# A minibinder interface on a GNAT-family acetyltransferase

## The target surface

The surface covered by the binder was formed by several β-strands of a GNAT-family acetyltransferase from Pseudomonadota, together with the helices and loops around them. It combined exposed backbone and aromatic side chains with scattered charges. The binder was an 83-residue miniprotein.

Target sequence: MDEALAVNFQPWRPADRDAGLALFDSNVPKYFAEQERQDFLDHVDVLPGPYFLLMDAGDSPVGCGGYAREKDRPGSAALCWGMIRGDRHGQGLGDALLRFRLDQIAVDPAFHEVRIETSQFSRGFFARYGFVPTRQVVDGFAPGIDLIAMTLDLAAYRARRT

Starting binder sequence: MAFGYRSLLDKESRMKRMVRVLLEKAKREGPDGEPTEEQLEELVEVFTPEEFEKFLEEYRGKDEEAYEVLKRVYELYLKRRSR

In silico complex, binder last:
Amino acid sequence: MDEALAVNFQPWRPADRDAGLALFDSNVPKYFAEQERQDFLDHVDVLPGPYFLLMDAGDSPVGCGGYAREKDRPGSAALCWGMIRGDRHGQGLGDALLRFRLDQIAVDPAFHEVRIETSQFSRGFFARYGFVPTRQVVDGFAPGIDLIAMTLDLAAYRARRT
Amino acid sequence: MAFGYRSLLDKESRMKRMVRVLLEKAKREGPDGEPTEEQLEELVEVFTPEEFEKFLEEYRGKDEEAYEVLKRVYELYLKRRSR
């Protein structure tokens, strides 16, 4: 057992709601605006696709995130509400969360692309994985938080996994 | 360095977010709080007039402040669309 990789992904349960809110709140105001809190809750209270809580070796919630099939865009998956606890940024947890979700999506041959809406603060992170910006709206989420839509072509991602 | 990102799932959710953003802008800036060019471009790119009108009418009688803001936005949307 590799103890350095003892990060666990648990399928989301209704009981995780308060832990998710604490994760969200730890990213306010820089990465999320307070007024987006209800949008996050609406997502996790419905769950249009798989959603996960990320636990560290100490059994502490350190992140959450999921994905879903895009209803009106065949072959496209959207990354949904991924976040790492504010004090745990820069420790490789975001990479683990993203790879976990991309690997699950990539197994399904029905998907050819993955899309996100993120902010200027994470654009560079997603670009390292091959996501390319397709649209930018200044203040698109809130004052000071731009909406940057990005797309990943899964062909390249699948090739790198092998 | 990874942090949050949102859903692209459907037009209703996107309209709700855009309505919130535009209402907050109008509260903050008063009558001069107009959508940015980028926000108008997004509205034109994503929504038909019929779809926009449907969402606009959902606010009539339910949230009159939102309705009045969205009416003004709709006029700007149509003007931008006709360019």
């Amino acid at each position: 057992m590799d103890e350095a990789l003892a990060v666990n992904f648990q399928p989301w349960r209704p009981a995780d709601r308060d832990a998710g809110l604490a994760l969200f709140d730890s990213n306010v105001p820089k990465y999320f605006a307070e007024q987006e809190r209800q949008d996050f809750l609406d997502h996790v209270d419905v769950l249009p696709g798989p959603y996960f809580l990320l636990m560290d070796a100490g059994d502490s919630p350190v992140g959450c995130g999921g994905y879903a099939r895009e209803k009106d865009r065949p072959g496209s998956a959207a990354l949904c509400w991924g976040m790492i606890r504010g004090d745990r940024h820069g420790q490789g947890l975001g990479d683990a969360l993203l790879r976990f979700r991309l690997d699950q999506i990539a197994v399904d041959p029905a998907f050819h692309e993955v899309r996100i809406e993120t902010s200027q603060f994470s654009r560079g992170f997603f670009a390292r994985y091959g996501f390319v910006p397709t649209r930018q709206v200044v203040d698109g989420f809130a004052p000071g938080i731009d909406l940057i839509a990005m797309t990943l072509d899964l062909a390249a991602y699948r090739a790198r996994r092998t | 360095m990874a942090f949050g990102y949102r859903s692209l799932l459907d037009k209703e959710s996107r309209m709700k977010r855009m309505v919130r953003v535009l209402l907050e802008k109008a509260k903050r800036e008063g009558p001069d709080g107009e959508p940015t060019e980028e926000q108008l471009e997004e509205l034109v790119e994503v929504f038909t007039p019929e779809e926009f009108e449907k969402f606009l009418e959902e606010y009539r009688g339910k949230d009159e402040e939102a309705y009045e803001v969205l009416k003004r936005v709709y006029e700007l949307y149509l003007k931008r669309r006709s360019r």

In the starting model, a short N-terminal strand of the binder lay between the target's Gly82 and Glu117. The binder's first helix passed Gln35, Asp39 and Phe141 of the target, and its second helix approached Arg135 and Val137. All structures and effects described here were computed, and none was confirmed by experiment. Each candidate was compared with the parent sequence, meaning the best design up to that point. Substituted residues always belong to the binder.

## The first helix and the N-terminal segment

With leucine in place of Arg20, the first candidate was predicted to underperform the parent sequence, and was set aside. This arginine of the first helix had rested against the target's Gln35 and formed a salt bridge with Asp39. The leucine variant could not be placed reliably on the target. A short hydrocarbon side chain was presumably ill suited to such polar, acidic surroundings.

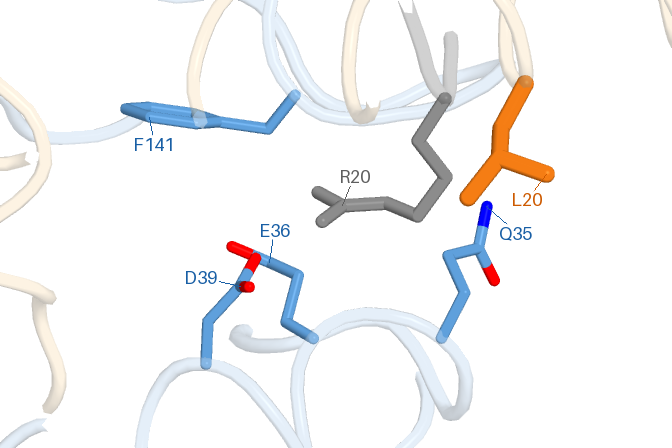
Leucine in place of Arg20 near the target's Gln35, Glu36, Asp39 and Phe141, with the old side chain in gray, the new one in orange and target residues in blue. In every panel, a dashed line is a polar contact in that particular model; the text counts only contacts that most of the models share.

Under tyrosine in place of Phe3 and phenylalanine in place of Ser7, predicted affinity moved upward, and both were carried forward. The original loop residues, on either side of the strand, had only grazed the target. Tyr3 packed against the target's Tyr31, Ile84 and His89 and hydrogen-bonded to the backbone of Gly90, while Phe7 lay against Glu70, Ala78, Arg115, Ile116 and Glu117. An added hydroxyl and an added ring both plausibly used vacant surface, but their contributions could not be separated.

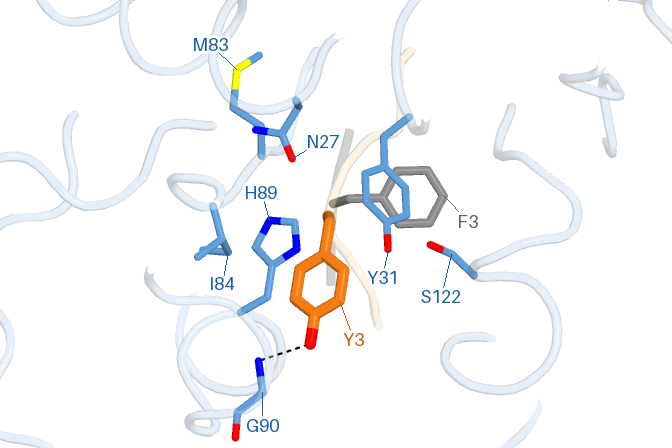
Tyrosine in place of Phe3, with target residues including Tyr31, Ile84, His89 and Gly90.

When the binder carried tyrosine in place of Arg6, its expected affinity fell steeply, and arginine was retained. From the strand, Arg6 had packed against the target's Phe32, Trp81 and Phe141, formed a salt bridge with Glu36 and hydrogen-bonded to the backbone of Tyr31, while its own backbone paired with Glu117. No dependable complex emerged with tyrosine. The site appeared to need a long, flexible side chain able to pass between rings and deliver a positive charge.

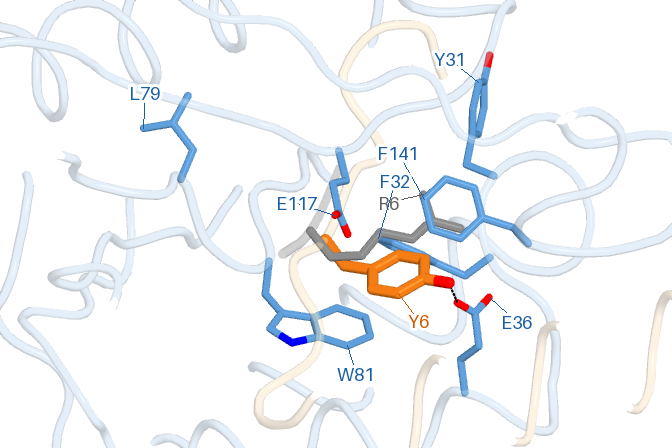
Tyrosine in place of Arg6 among the target's Tyr31, Phe32, Glu36, Trp81, Glu117 and Phe141.

Relative to the parent sequence, a candidate with alanine in place of Gly4 probably bound better, according to the model, and it became the new parent. Glycine had made only glancing contact. Alanine set its methyl group against the target's Phe32, and its backbone hydrogen-bonded to Thr118 and Ser122. Neighbouring contacts shifted, with Tyr31 of the target now meeting the binder's Ala2 rather than Tyr3. The methyl group may have filled a small gap while also restraining the strand.

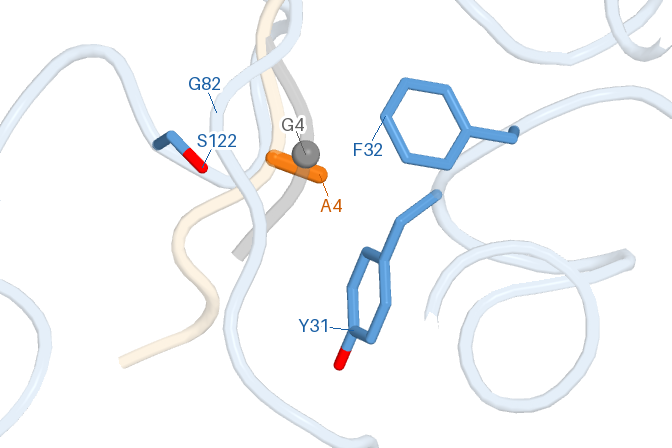
Alanine in place of Gly4 beside the target's Tyr31, Phe32, Gly82 and Ser122.

## Polar positions along the first helix

The prediction for tyrosine in place of Arg14 was that it weakened binding greatly, so it was not kept. In the parent sequence, Arg14 had by now formed a salt bridge with the target's Glu117. Tyrosine could not supply that charge, which may explain why the model no longer settled on a binding arrangement.

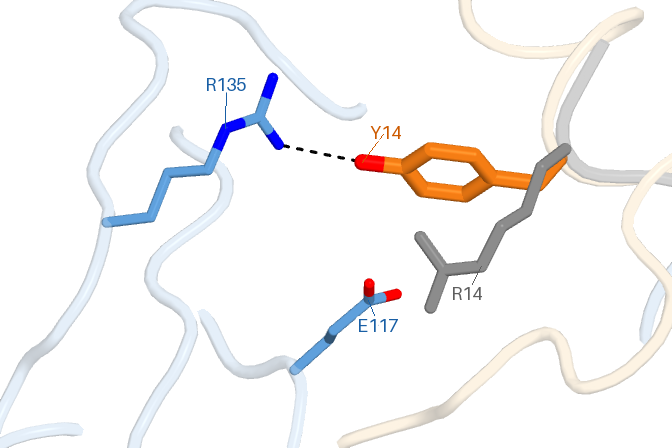
Tyrosine in place of Arg14, with the target's Glu117 and Arg135.

With isoleucine in place of Lys11, the binder fell far short of the parent sequence in predicted binding, and lysine stayed. Neither residue touched the target consistently. Elsewhere, the binder's Arg14 came close to the like-charged Arg115 of the target, and its Met1 lost contact with Gly124. These indirect changes did not readily explain so large an effect.

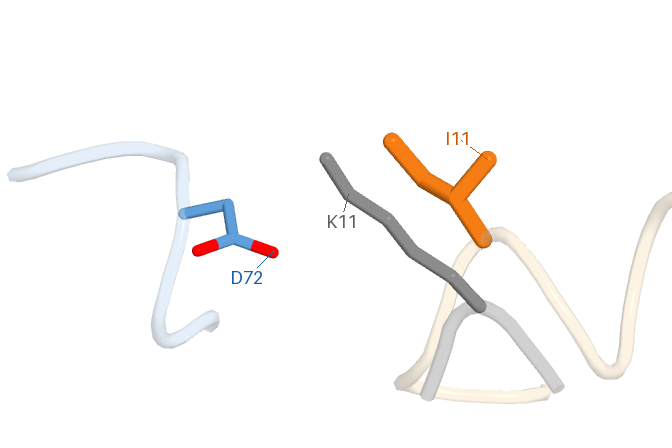
Isoleucine in place of Lys11, with the target's Asp72.

Under glutamine in place of Arg20 and leucine in place of Thr36, computed affinity moved downward, and the pair was discarded. Gln20 still lay against the target's Gln35 but, being neutral, made no salt bridge with Asp39. Loop position 36 merely brushed Val137 with either residue. The binder also lost a hydrogen bond from Glu24 to Gln35 and the packing of Arg28 on Pro143. Loss of the charge at position 20 was a plausible cause, although it was not isolated here.

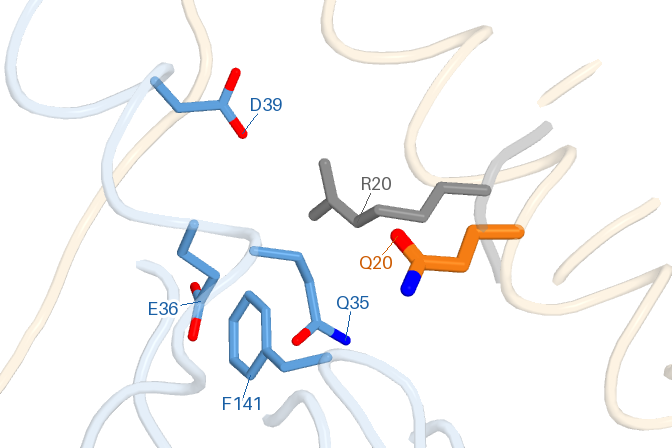
Glutamine in place of Arg20 near the target's Gln35, Glu36, Asp39 and Phe141.

When asparagine in place of Tyr3 accompanied tyrosine in place of Arg14, expected affinity dropped sharply, and neither was adopted. Tyr3 had packed against the target's Ile84, Gly94 and Phe125 and paired with Ile84 through the backbone, and Arg14 had bridged to Glu117. The position of the altered binder was left uncertain. Asparagine offered little nonpolar surface, but because Tyr14 alone had already caused a large decline, no separate cost could be assigned to it.

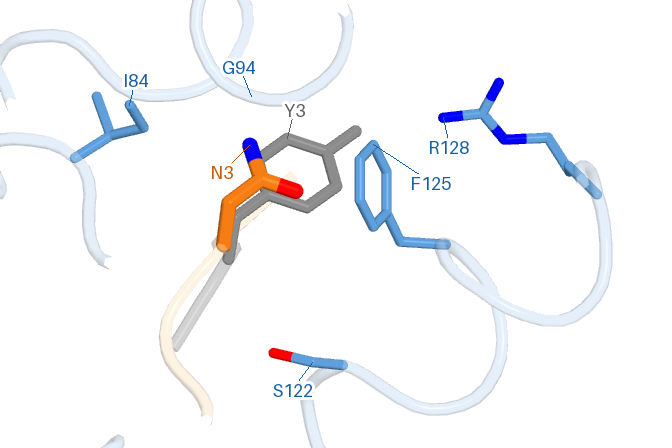
Asparagine in place of Tyr3, with target residues including Ile84, Gly94 and Phe125.

## The two helices and the loop after the strand

Compared with the parent sequence, a candidate with serine in place of Glu38 was modelled as the better binder, and it was carried forward. The glutamate, in the second helix, had only skimmed the target's Arg135, Gln136 and Val137. Serine packed against Val137 and hydrogen-bonded to the backbone of Val138. A short polar side chain apparently allowed a closer approach and, unlike a carboxylate, could donate a hydrogen bond.

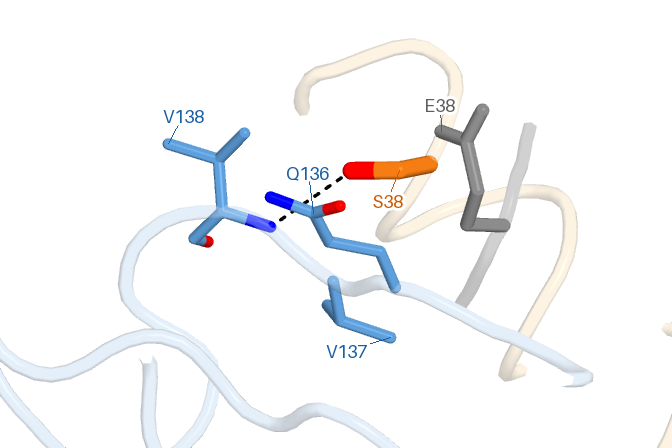
Serine in place of Glu38 beside the target's Gln136, Val137 and Val138.

The calculation suggested that alanine in place of Val21 weakened binding, and valine was kept. Val21 had packed against the target's Phe141 from the first helix, whereas alanine made only faint contact with Asp139 and Gly140. A single methyl group was probably too short to reach the ring.

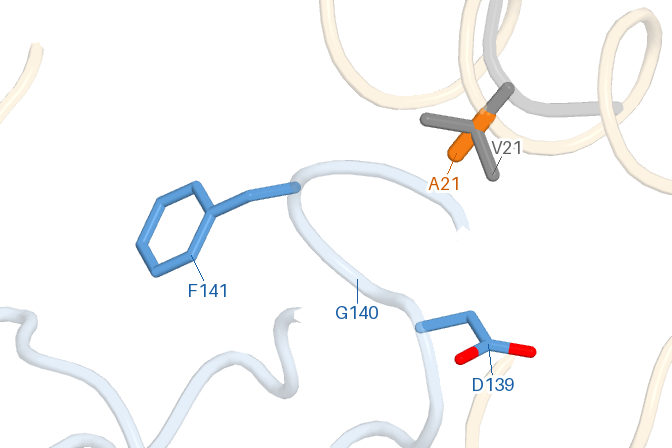
Alanine in place of Val21 near the target's Asp139, Gly140 and Phe141.

With asparagine in place of Arg20, the binder was predicted to underperform the parent sequence by a wide margin, and was rejected. Arginine had packed against the target's Gln35, hydrogen-bonded to its backbone and bridged to Asp39, while the asparagine variant yielded no trustworthy complex. Leucine, glutamine and asparagine were all shorter and uncharged, suggesting that polarity alone could not replace arginine's reach and charge.

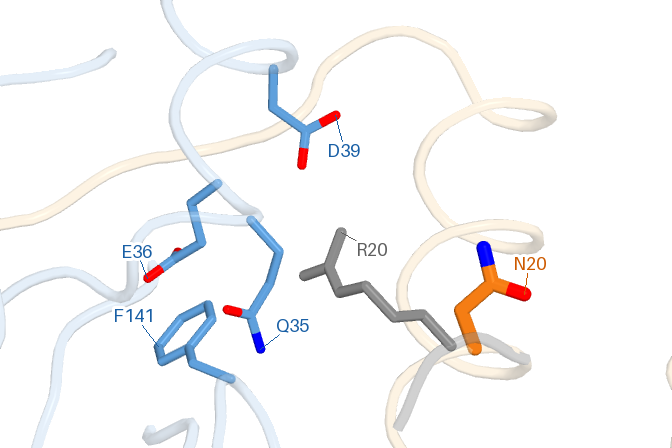
Asparagine in place of Arg20 near the target's Gln35, Glu36, Asp39 and Phe141.

Under phenylalanine in place of Leu9 and lysine in place of Arg17, modelled affinity moved far downward, and the parent sequence stood. Leu9 had nestled against the target's Pro48, Ala68 and Cys80, and Arg17 had bridged to Glu117 while lying on Phe141. The candidate could not be positioned with any certainty. The ring may have crowded the leucine site, or lysine may have been a poor mimic of the flat guanidinium group; the pair did not distinguish these possibilities.

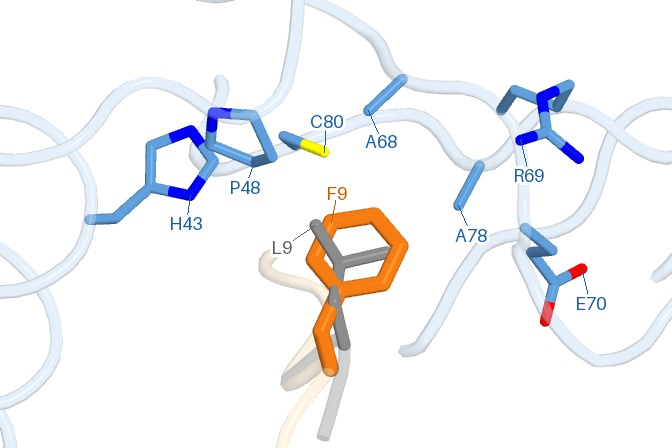
Phenylalanine in place of Leu9, with target residues including Pro48, Ala68 and Cys80.

When the binder carried histidine in place of Gln39, its predicted affinity fell, and glutamine remained. Gln39 had packed against the target's Val137, but histidine held no lasting contact. The second helix also lost the hydrogen bond from Ser38 to Val138 and the salt bridge from Glu42 to Arg135. The first helix gained contacts with target residues 138 to 140, although Arg20 left Gln35. The rigid ring may have shifted the helices into a less favorable position.

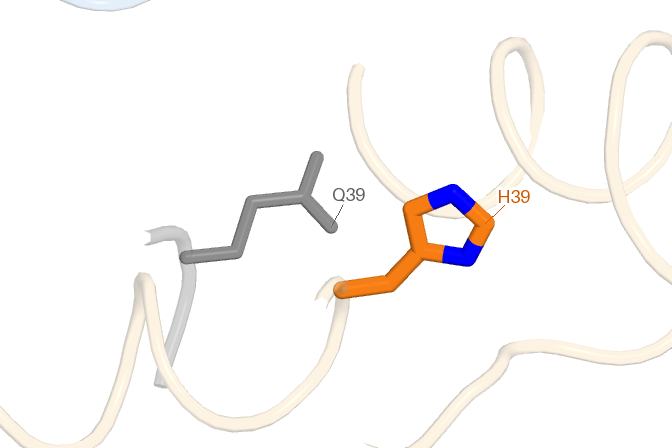
Histidine in place of Gln39, with the old binder laid onto the new pose and no target residue near enough to be drawn.

## The strand region and the helical flanks

Relative to the parent sequence, a candidate with lysine in place of Leu8 and valine in place of Glu41 was predicted to bind much worse, and it was dropped. Leu8 had packed against the target's Asp39 and Trp81, whereas Glu41 had no persistent partner. The model found no reliable placement for this binder. A charge beside the tryptophan could have been costly, but an effect of valine on the second helix could not be excluded.

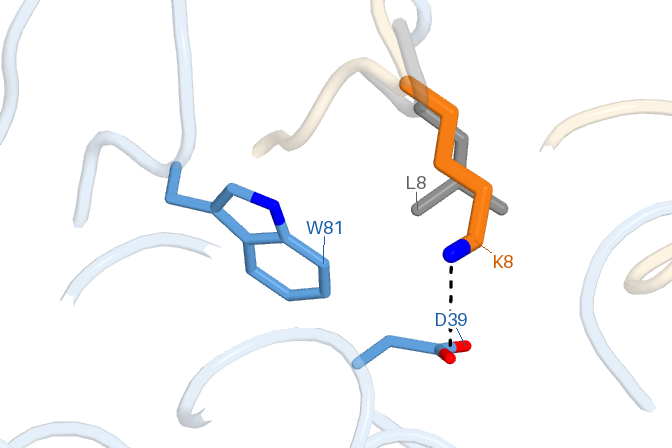
Lysine in place of Leu8 beside the target's Asp39 and Trp81.

The model indicated that histidine in place of Tyr5, together with alanine in place of Arg80, strengthened binding, and both entered the parent sequence. His5 preserved the tyrosine's packing against the target's Leu79, Cys80, Gly82, Thr118 and Phe126, its backbone pairing with Gly82 and its hydrogen bond to Arg101. It no longer packed on Trp81 or Arg101, but added a hydrogen bond to the Gly82 backbone. Binder position 80 had no regular target contact in either form, and the binder's Glu42 lost its salt bridge with Arg135. The smaller polar ring may have fitted better, although the gain belonged to the pair.

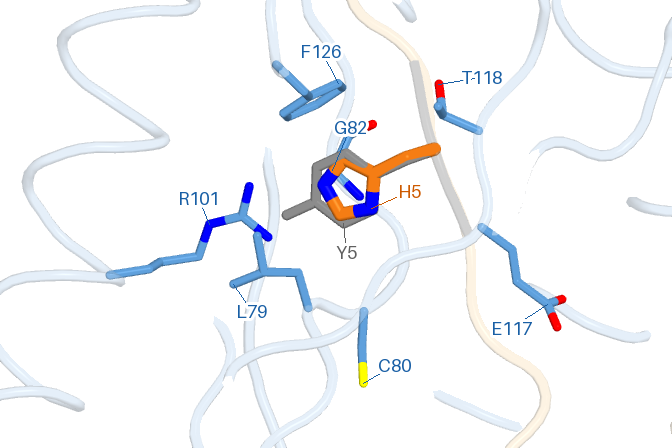
Histidine in place of Tyr5, with target residues including Leu79, Cys80, Gly82, Arg101, Thr118 and Phe126.

With arginine in place of Glu24, the binder trailed the parent sequence in computed affinity, and glutamate was retained. Glu24 had lain against the target's Gln35, whereas arginine reached Ala142, Pro143 and the backbone of Asp139. The binder's Arg14 regained its salt bridge with Glu117, but Val21 left Phe141, Arg28 left Pro143 and Ser38 lost its hydrogen bond to Val138. The new contacts seemed not to repay those they displaced.

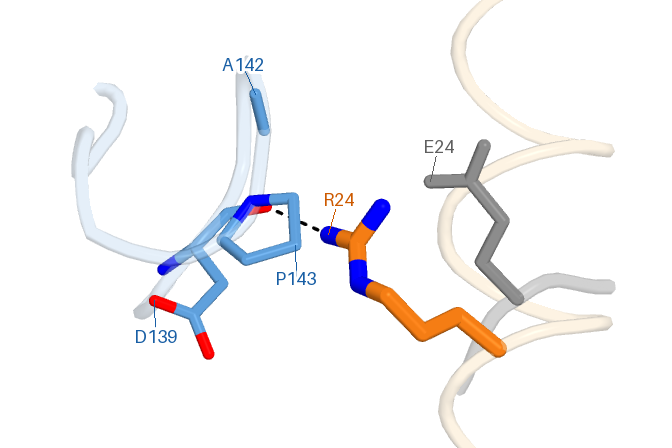
Arginine in place of Glu24 near the target's Asp139, Ala142 and Pro143, with the old binder laid onto the new pose.

Under aspartate in place of Glu45, predicted affinity declined steeply, and the substitution was not kept. Glu45 had packed against the target's Arg135 and formed a salt bridge with it. Aspartate, with the same charge but one methylene fewer, maintained no contact. The binder's Ser38 also lost its bond to Val138, and Glu42 left Val137, suggesting that glutamate's reach had helped to hold the second helix in place.

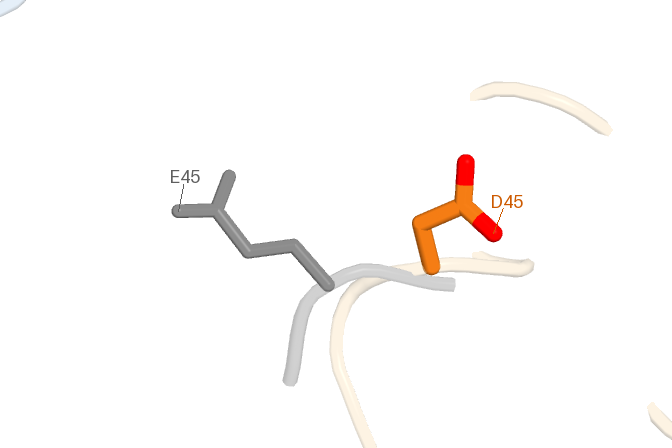
Aspartate in place of Glu45, with the old binder laid onto the new pose and no target residue near enough to be drawn.

## The interface as a whole

The best design was the candidate that introduced His5 and Ala80, having inherited Tyr3, Ala4, Phe7 and Ser38. Its interface was modelled with confidence, and it was predicted to bind far better than the starting design.

Final binder sequence: MAYAHRFLLDKESRMKRMVRVLLEKAKREGPDGEPTESQLEELVEVFTPEEFEKFLEEYRGKDEEAYEVLKRVYELYLKARSR

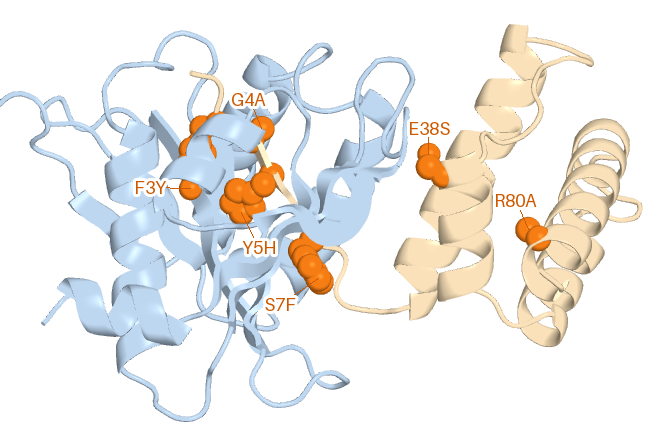
The final complex, with the target in pale blue, the binder in pale orange and side chains that differ from the start as orange spheres.

The predictions favored a binder anchored by its N-terminal segment, with backbone hydrogen bonds to the target's Gly82, Ile84 and Glu117. Alanine suited position 4 against Phe32, and arginine suited position 6, between the target's aromatic rings and Glu36. Tyrosine at 3, histidine at 5, phenylalanine at 7 and leucines at 8 and 9 completed this anchor, although each was tested only in combination.

On the first helix, the predictions favored arginines at 14 and 20, facing acidic parts of the target, even though neither kept its salt bridge in the final model. Arg17 bridged to the target's Glu117, and position 21 needed enough nonpolar bulk to reach Phe141. On the second helix, they favored a small hydrogen-bond donor at 38, glutamine at 39 and a full-length glutamate at 45 for the target's Arg135. They argued against neutral replacements for arginines 6, 14 and 20, shorter side chains at 21 and 45, charge reversal at 24, and isoleucine at 11, despite that position's lack of steady contact with the target.